The target was an Asp23/Gls24 family envelope stress response protein from Paenibacillus.

Target sequence: MTTAHSDYIGRVAISNRTITKIAGKAIEEIQEVMALMQGSTKRKNKTDFYKAVNLTIEDGSVSIRIFPVLRLGTPLHEISRKLQHVIKSHVEKMTGFIVSEVHITVSGIVPNPG

Starting minibinder: MEKFEEILDEEELKEEIEKLIKFMEETDVPGLSIEFKAKSNGGEKVKVKIRKGKSGKIKVKIEKEKEE

Predicted starting complex, target first:
Amino acid sequence: MTTAHSDYIGRVAISNRTITKIAGKAIEEIQEVMALMQGSTKRKNKTDFYKAVNLTIEDGSVSIRIFPVLRLGTPLHEISRKLQHVIKSHVEKMTGFIVSEVHITVSGIVPNPG
Amino acid sequence: MEKFEEILDEEELKEEIEKLIKFMEETDVPGLSIEFKAKSNGGEKVKVKIRKGKSGKIKVKIEKEKEE
């Protein structure tokens, strides 16, 4: 399930919004991500993550930048590994594009509201 | 690590950067960057940027931030 099968069913082009929704959905799987920031002030929660995914596409190559707010207690290297993995896996599987770059700028760390 | 921004002593910061570099060397995404802010026990704020380019080389930049 790794190729462009869905990309070439007829004349359908994959929109930026489709890609950001796939990436946003993948990020929702990571419990340690409490929010994503869109710009300096807009905090987006799970169902709106796609609005905070910054996307650049060139010739089937996808670059994604996110600004997550992370839960206190998880080492950054662990959450970064999870984030790049789910983004790459979901986007490449569902679109056939190559995720060439993932950029993670941590916007904040907050206590778990538990 | 109890505040909105992370507070790390110098040894903790070094360890986290080293673990990030190791992760970035192992990943199969060609390009990757990780950026975060840290505040040392001495109150100095730094911004850390770690980037792996498509060549596989990893660069680390540590920038002091202005004091408020």

All structures and binding outcomes were predicted, and none was measured.

The first step combined E26D and I34K. In the binder's helix, E26 formed a salt bridge with target R81, while I34, in its strand, grazed target L76, S80 and I104. The variant's affinity was estimated to be far lower than that of the starting design. No reliable pose emerged. A shortened salt-bridge partner or a charge beside hydrophobic residues could have been responsible.

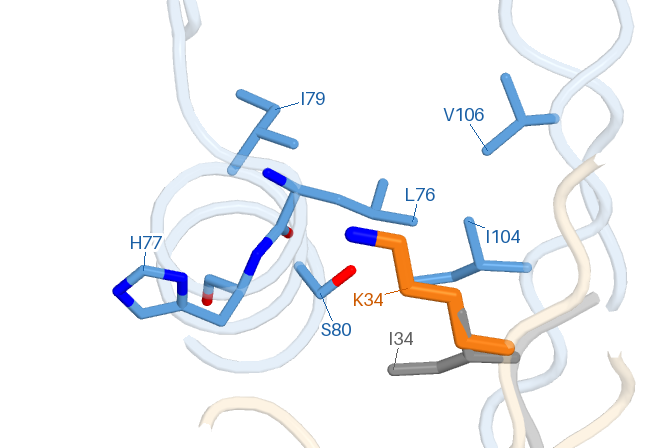
I34K overlaid on the earlier pose, with the old side chain gray, the new one orange, and target residues, including L76, S80 and I104, blue. Dashes in these pictures mark polar contacts in a single prediction; a bond that most other predictions lack is treated as absent in the text.

F36Q replaced a strand phenylalanine that rested against target L76 and V106. The binder's predicted hold loosened greatly. The complex could not be modelled with confidence, probably because a polar amide was a poor cover for this hydrophobic patch.

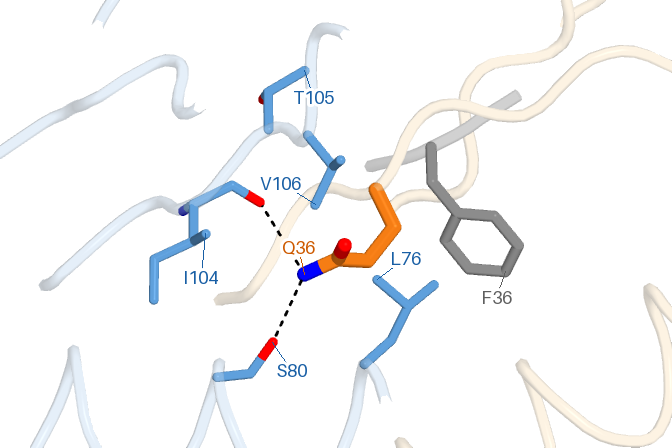
F36Q beside target L76 and V106.

L20H altered a helix leucine lying against target L76 and H77. The mutation sharply reduced predicted binding. No dependable pose remained, suggesting that the rigid, polar imidazole suited the surface around target L76 poorly.

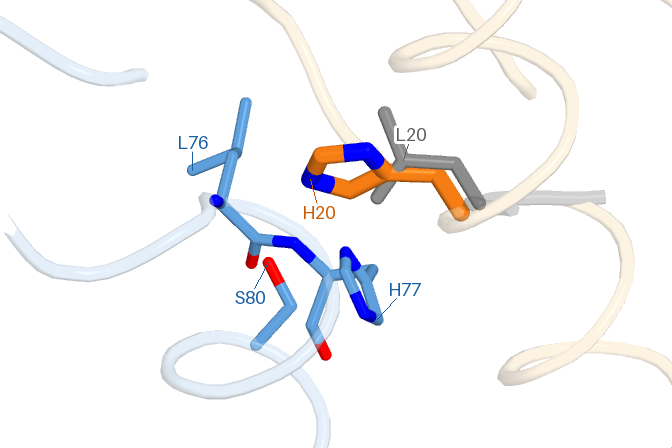
L20H overlaid on the earlier pose, near target L76 and H77.

E6F changed a loop glutamate that touched target I109. Estimated affinity rose, and the variant became the running best. F6 reached target L76 and V106 as well as I109, and binder E16 gained packing against target H77. The aromatic ring probably covered these nonpolar side chains better than a carboxylate could.

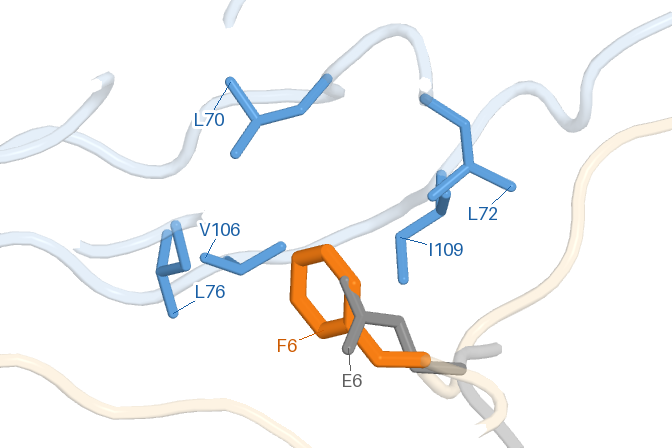
E6F among target L76, V106 and I109.

K3V replaced a loop lysine whose backbone hydrogen-bonded to that of target I109. The modelled hold loosened. V3 met target V69 and G108, the backbone bond passed to binder F4, and binder E16 lost its packing against target H77. The N-terminus seemed to have shifted unfavorably, despite new contacts with target K42 and P111.

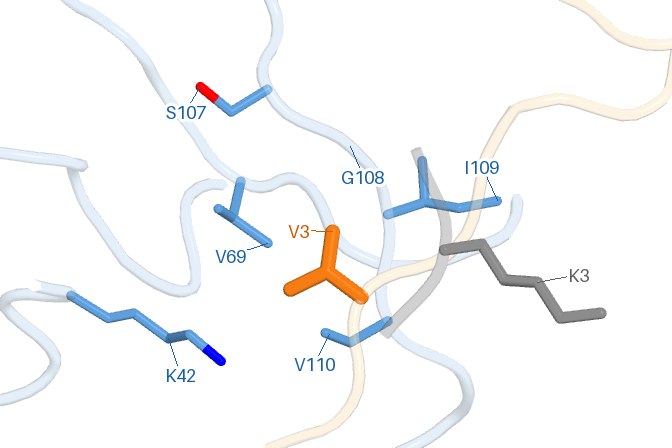
K3V near target V69, G108 and I109, with the old binder overlaid on the new pose.

L20M revisited the helix leucine facing target L76 and H77. It left predicted binding essentially unaltered and was not retained. Methionine kept both contacts, and binder I34 settled against target I104. Unlike histidine, a flexible nonpolar chain could apparently stand in for leucine.

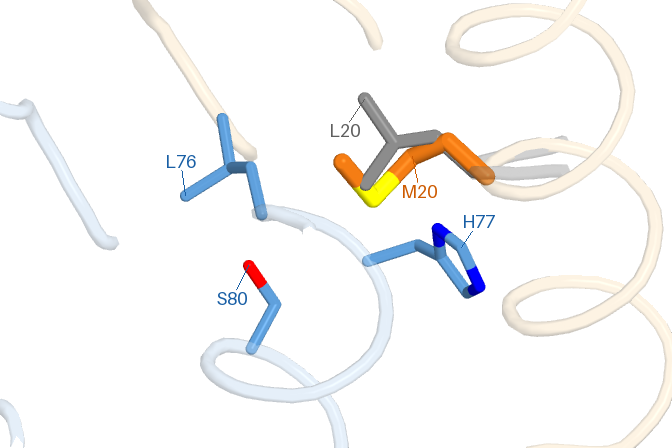
L20M beside target L76 and H77.

V29K changed the loop valine that sat against target Q84, K88 and E101. Affinity was estimated to be far below that of the running best. The binder could not be placed reliably, perhaps because a long cationic side chain crowded the site and repelled target K88.

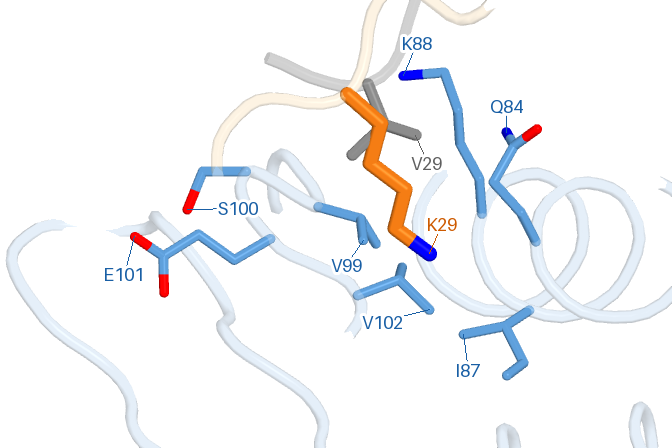
V29K overlaid on the earlier pose, near target Q84, K88 and E101.

S33A and E35S were made together in the binder's strand. S33 paired through its backbone with target V102 and I104 and hydrogen-bonded to H103; E35 paired with target I104 and V106 and touched T105. The predicted hold weakened. Backbone pairing survived, but the hydrogen bond to target H103 disappeared, as did binder E16's packing against target H77. Losing the S33 hydroxyl was a plausible cause, although neither mutation was tested alone.

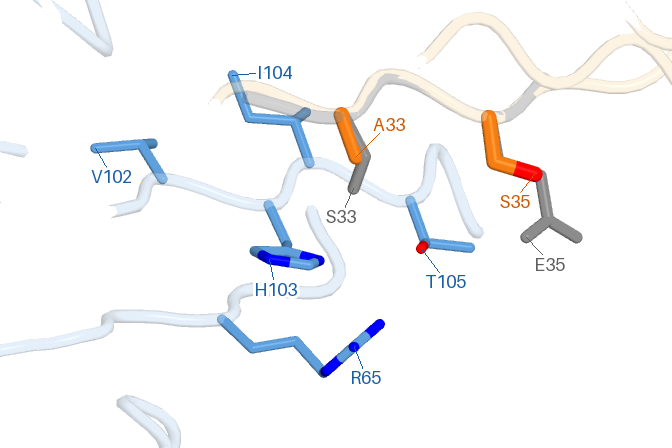
S33A and E35S opposite target H103, I104 and T105.

The next step joined E16R with T27V. In the helix, E16 lay against target L76 and H77, hydrogen-bonding to both backbones and to the histidine side chain; in the loop, T27 hydrogen-bonded to target Q84. The pair greatly reduced predicted binding. No trustworthy pose was found. Arginine presumably could not accept the hydrogen bonds that glutamate had, though removing the threonine hydroxyl may also have mattered.

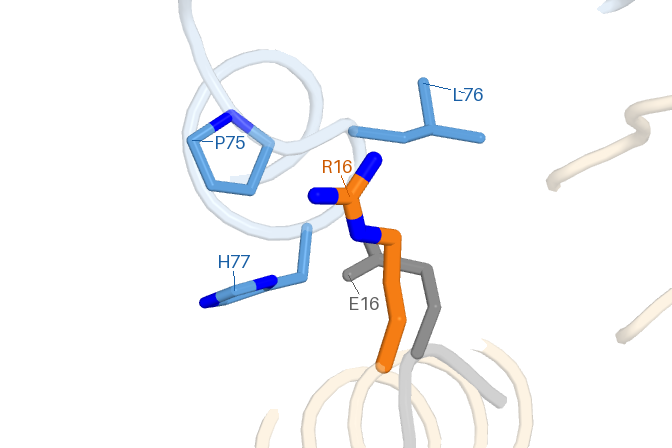
E16R overlaid on the earlier pose, near target P75, L76 and H77.

K3L returned to the lysine whose backbone paired with target I109. Estimated affinity fell below that of the running best. Like valine, leucine contacted target V69 and G108, while binder F4 took over the backbone bond and touched target I109 and P111. Both hydrophobic replacements thus appeared to rearrange the loop, although the contacts did not show why this was costly.

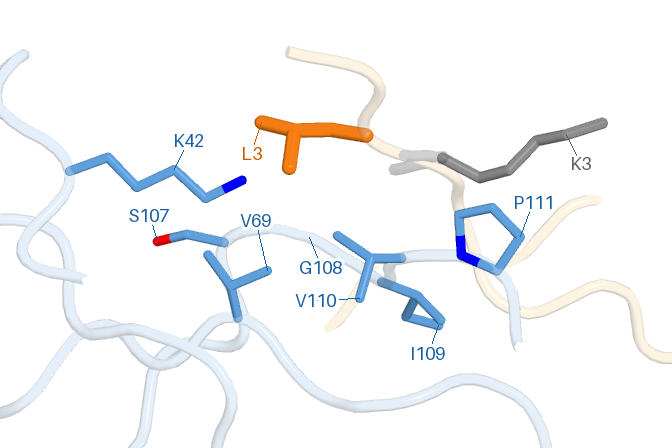
K3L near target V69, G108 and I109.

E16P replaced the helix glutamate hydrogen-bonded to target L76 and H77. The computed hold loosened severely. No reliable complex resulted. Proline removed the carboxylate and may also have distorted the helix, so the result supported a role for those bonds without proving it.

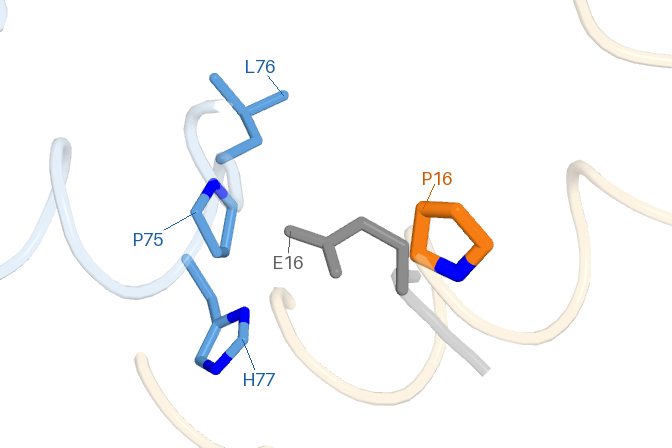
E16P beside target P75, L76 and H77.

L32E altered a strand leucine packed against target V102. It reduced predicted binding by a large margin. The glutamate contacted target Q84 instead, and binder T27 and V29 both lost their interactions with that glutamine. A charge in this nonpolar position probably disturbed the adjoining loop as well.

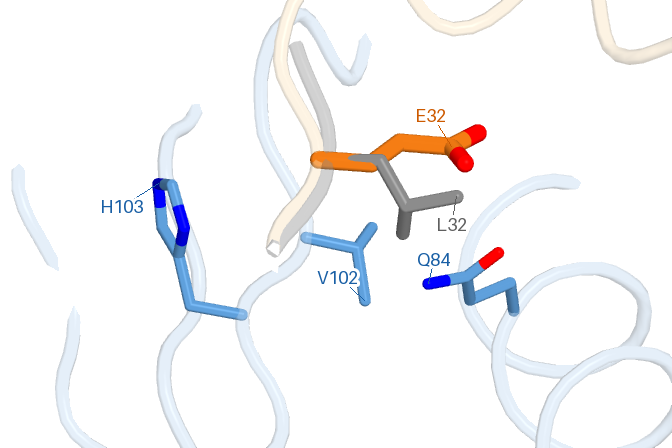
L32E near target Q84 and V102.

G31K added a side chain at the start of the strand, where glycine made backbone hydrogen bonds with target S100 and V102. Affinity was estimated to exceed that of the running best, and the mutation was carried forward with E6F. K31 kept the pairing, lay against target E101 and formed a salt bridge with it, while binder V29 gained contact with target V102. Complementing the acidic neighbor likely explained the gain.

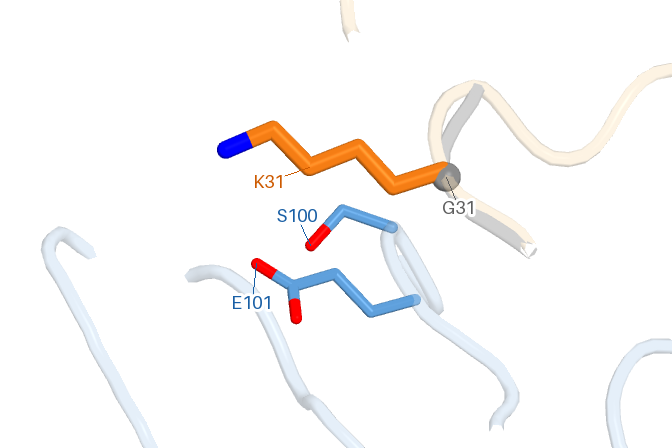
G31K beside target S100 and E101.

K19Y exchanged a helix lysine that leaned on target H77. The predicted hold was about the same, and lysine stayed. Tyrosine made the same contact, suggesting that this position needed neither a charge nor a ring in particular.

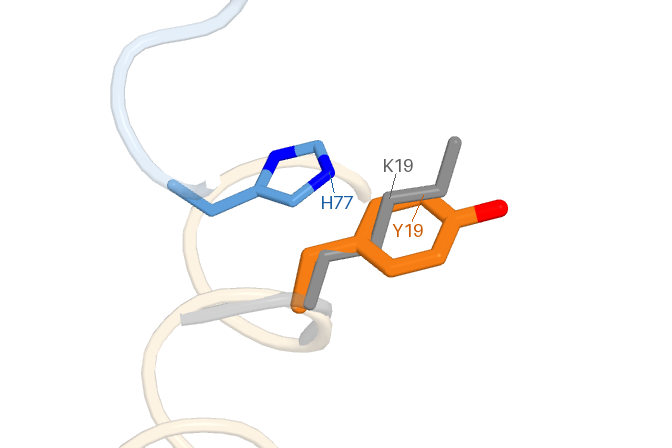
K19Y beside target H77.

V29N changed the loop valine, now touching target Q84, K88, E101 and V102. The mutation strongly reduced modelled binding. Asparagine only brushed the target, and binder P30 engaged target Q84 and K88 instead. Binder E16, D28 and K31 lost packing against target H77, K88 and E101, respectively. As with lysine, a polar side chain seemed unable to seat this loop.

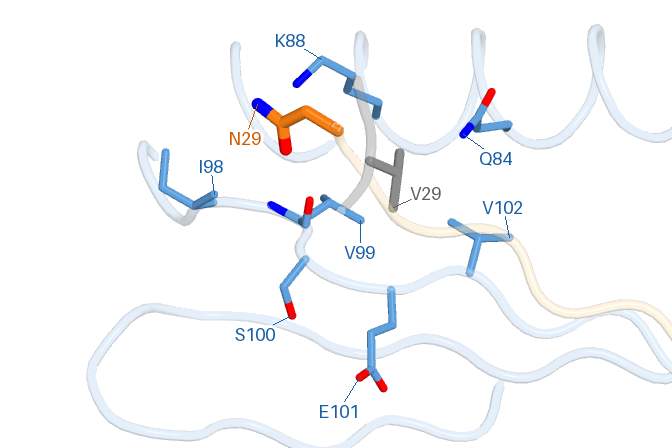
V29N near target Q84, K88 and V99.

E35W replaced the strand glutamate that paired with target I104 and V106 and touched T105. Estimated affinity was close to that of the running best, which was kept. Tryptophan reproduced the same contacts, implying that this position contributed mainly through its backbone.

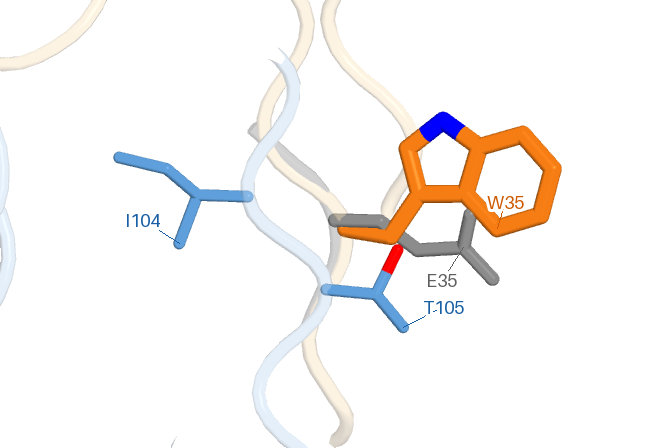
E35W beside target I104 and T105.

V29L enlarged the loop residue lying against target Q84, K88, E101 and V102. The modelled hold was essentially unchanged, and valine remained. Leucine traded target E101 for V99 and S100, and binder D28 lost contact with target K88. Set beside lysine and asparagine, this suggested that hydrophobicity mattered here more than exact shape.

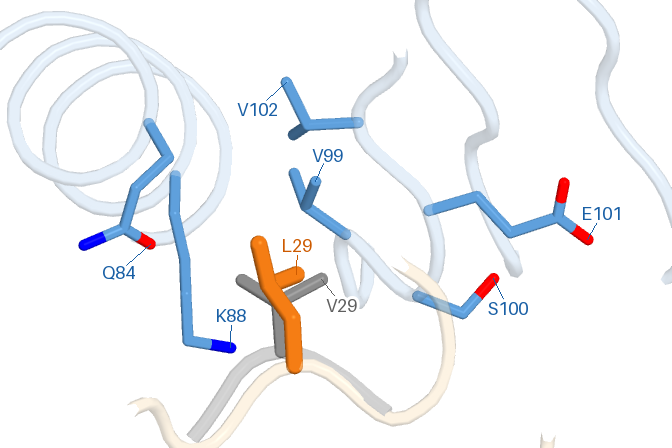
V29L among target Q84, K88, V99 and V102.

M1S and F23M were introduced together. The terminal M1 skimmed target I109, V110 and P111, whereas F23, in the helix, pressed against target S80, R81 and Q84. The pair boosted predicted binding and gave a new running best. S1 remained peripheral, and M23 kept target S80 and R81 but released Q84. That glutamine now packed against binder T27 and L32, losing its hydrogen bond to T27 and its contact with V29. The flexible M23 may have allowed a better fit, but neither mutation could be credited alone.

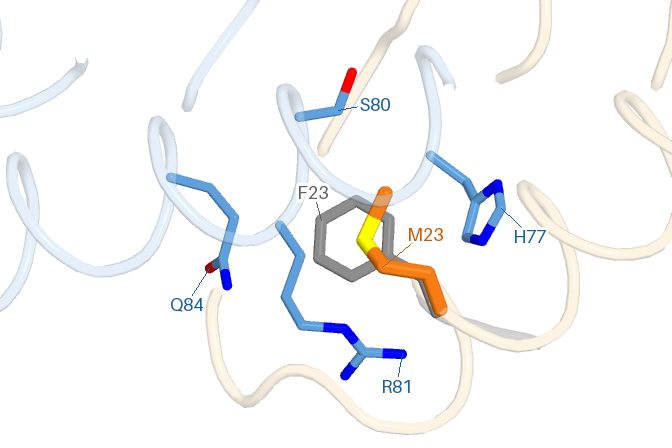
F23M near target S80, R81 and Q84.

The best design overall carried M1S, E6F, F23M and G31K. It was predicted to bind far better than the starting design, through a confidently modelled interface.

Final sequence: SEKFEFILDEEELKEEIEKLIKMMEETDVPKLSIEFKAKSNGGEKVKVKIRKGKSGKIKVKIEKEKEE

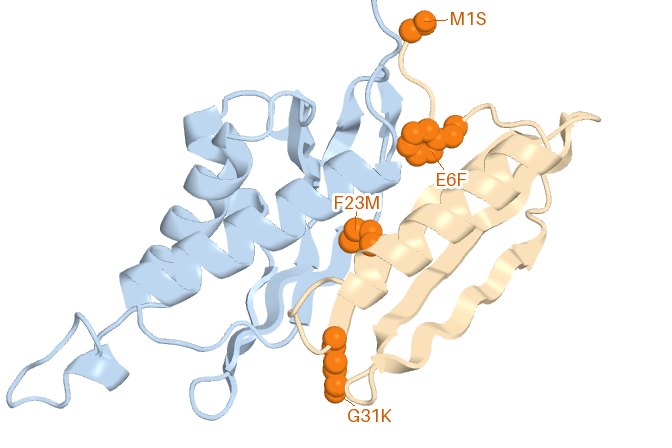
The final complex, with the target pale blue, the binder pale orange, and side chains that differ from the start as orange spheres.

The predictions favored a binder whose strand, through positions 31, 33 and 35, paired with the target backbone from S100 to V106. Along it, they preferred a lysine at 31 facing target E101, a nonpolar residue at 32 and possibly a serine at 33 for target H103. The patch formed by target L76, V106 and I109 was best covered by phenylalanines at binder positions 6 and 36, with leucine or methionine at 20. Binder position 29 called for valine or leucine, and glutamate at 16 appeared important for hydrogen bonding to target L76 and H77. Methionine at 23 was favored in combination with serine at 1, while positions 19 and 35 tolerated aromatic residues without gain.

The predictions argued against polar or charged replacements at binder positions 20, 29, 32 and 36, proline at 16, and valine or leucine at 3. On the weaker evidence of a paired mutation, they also favored keeping binder I34 nonpolar and E26 within reach of target R81.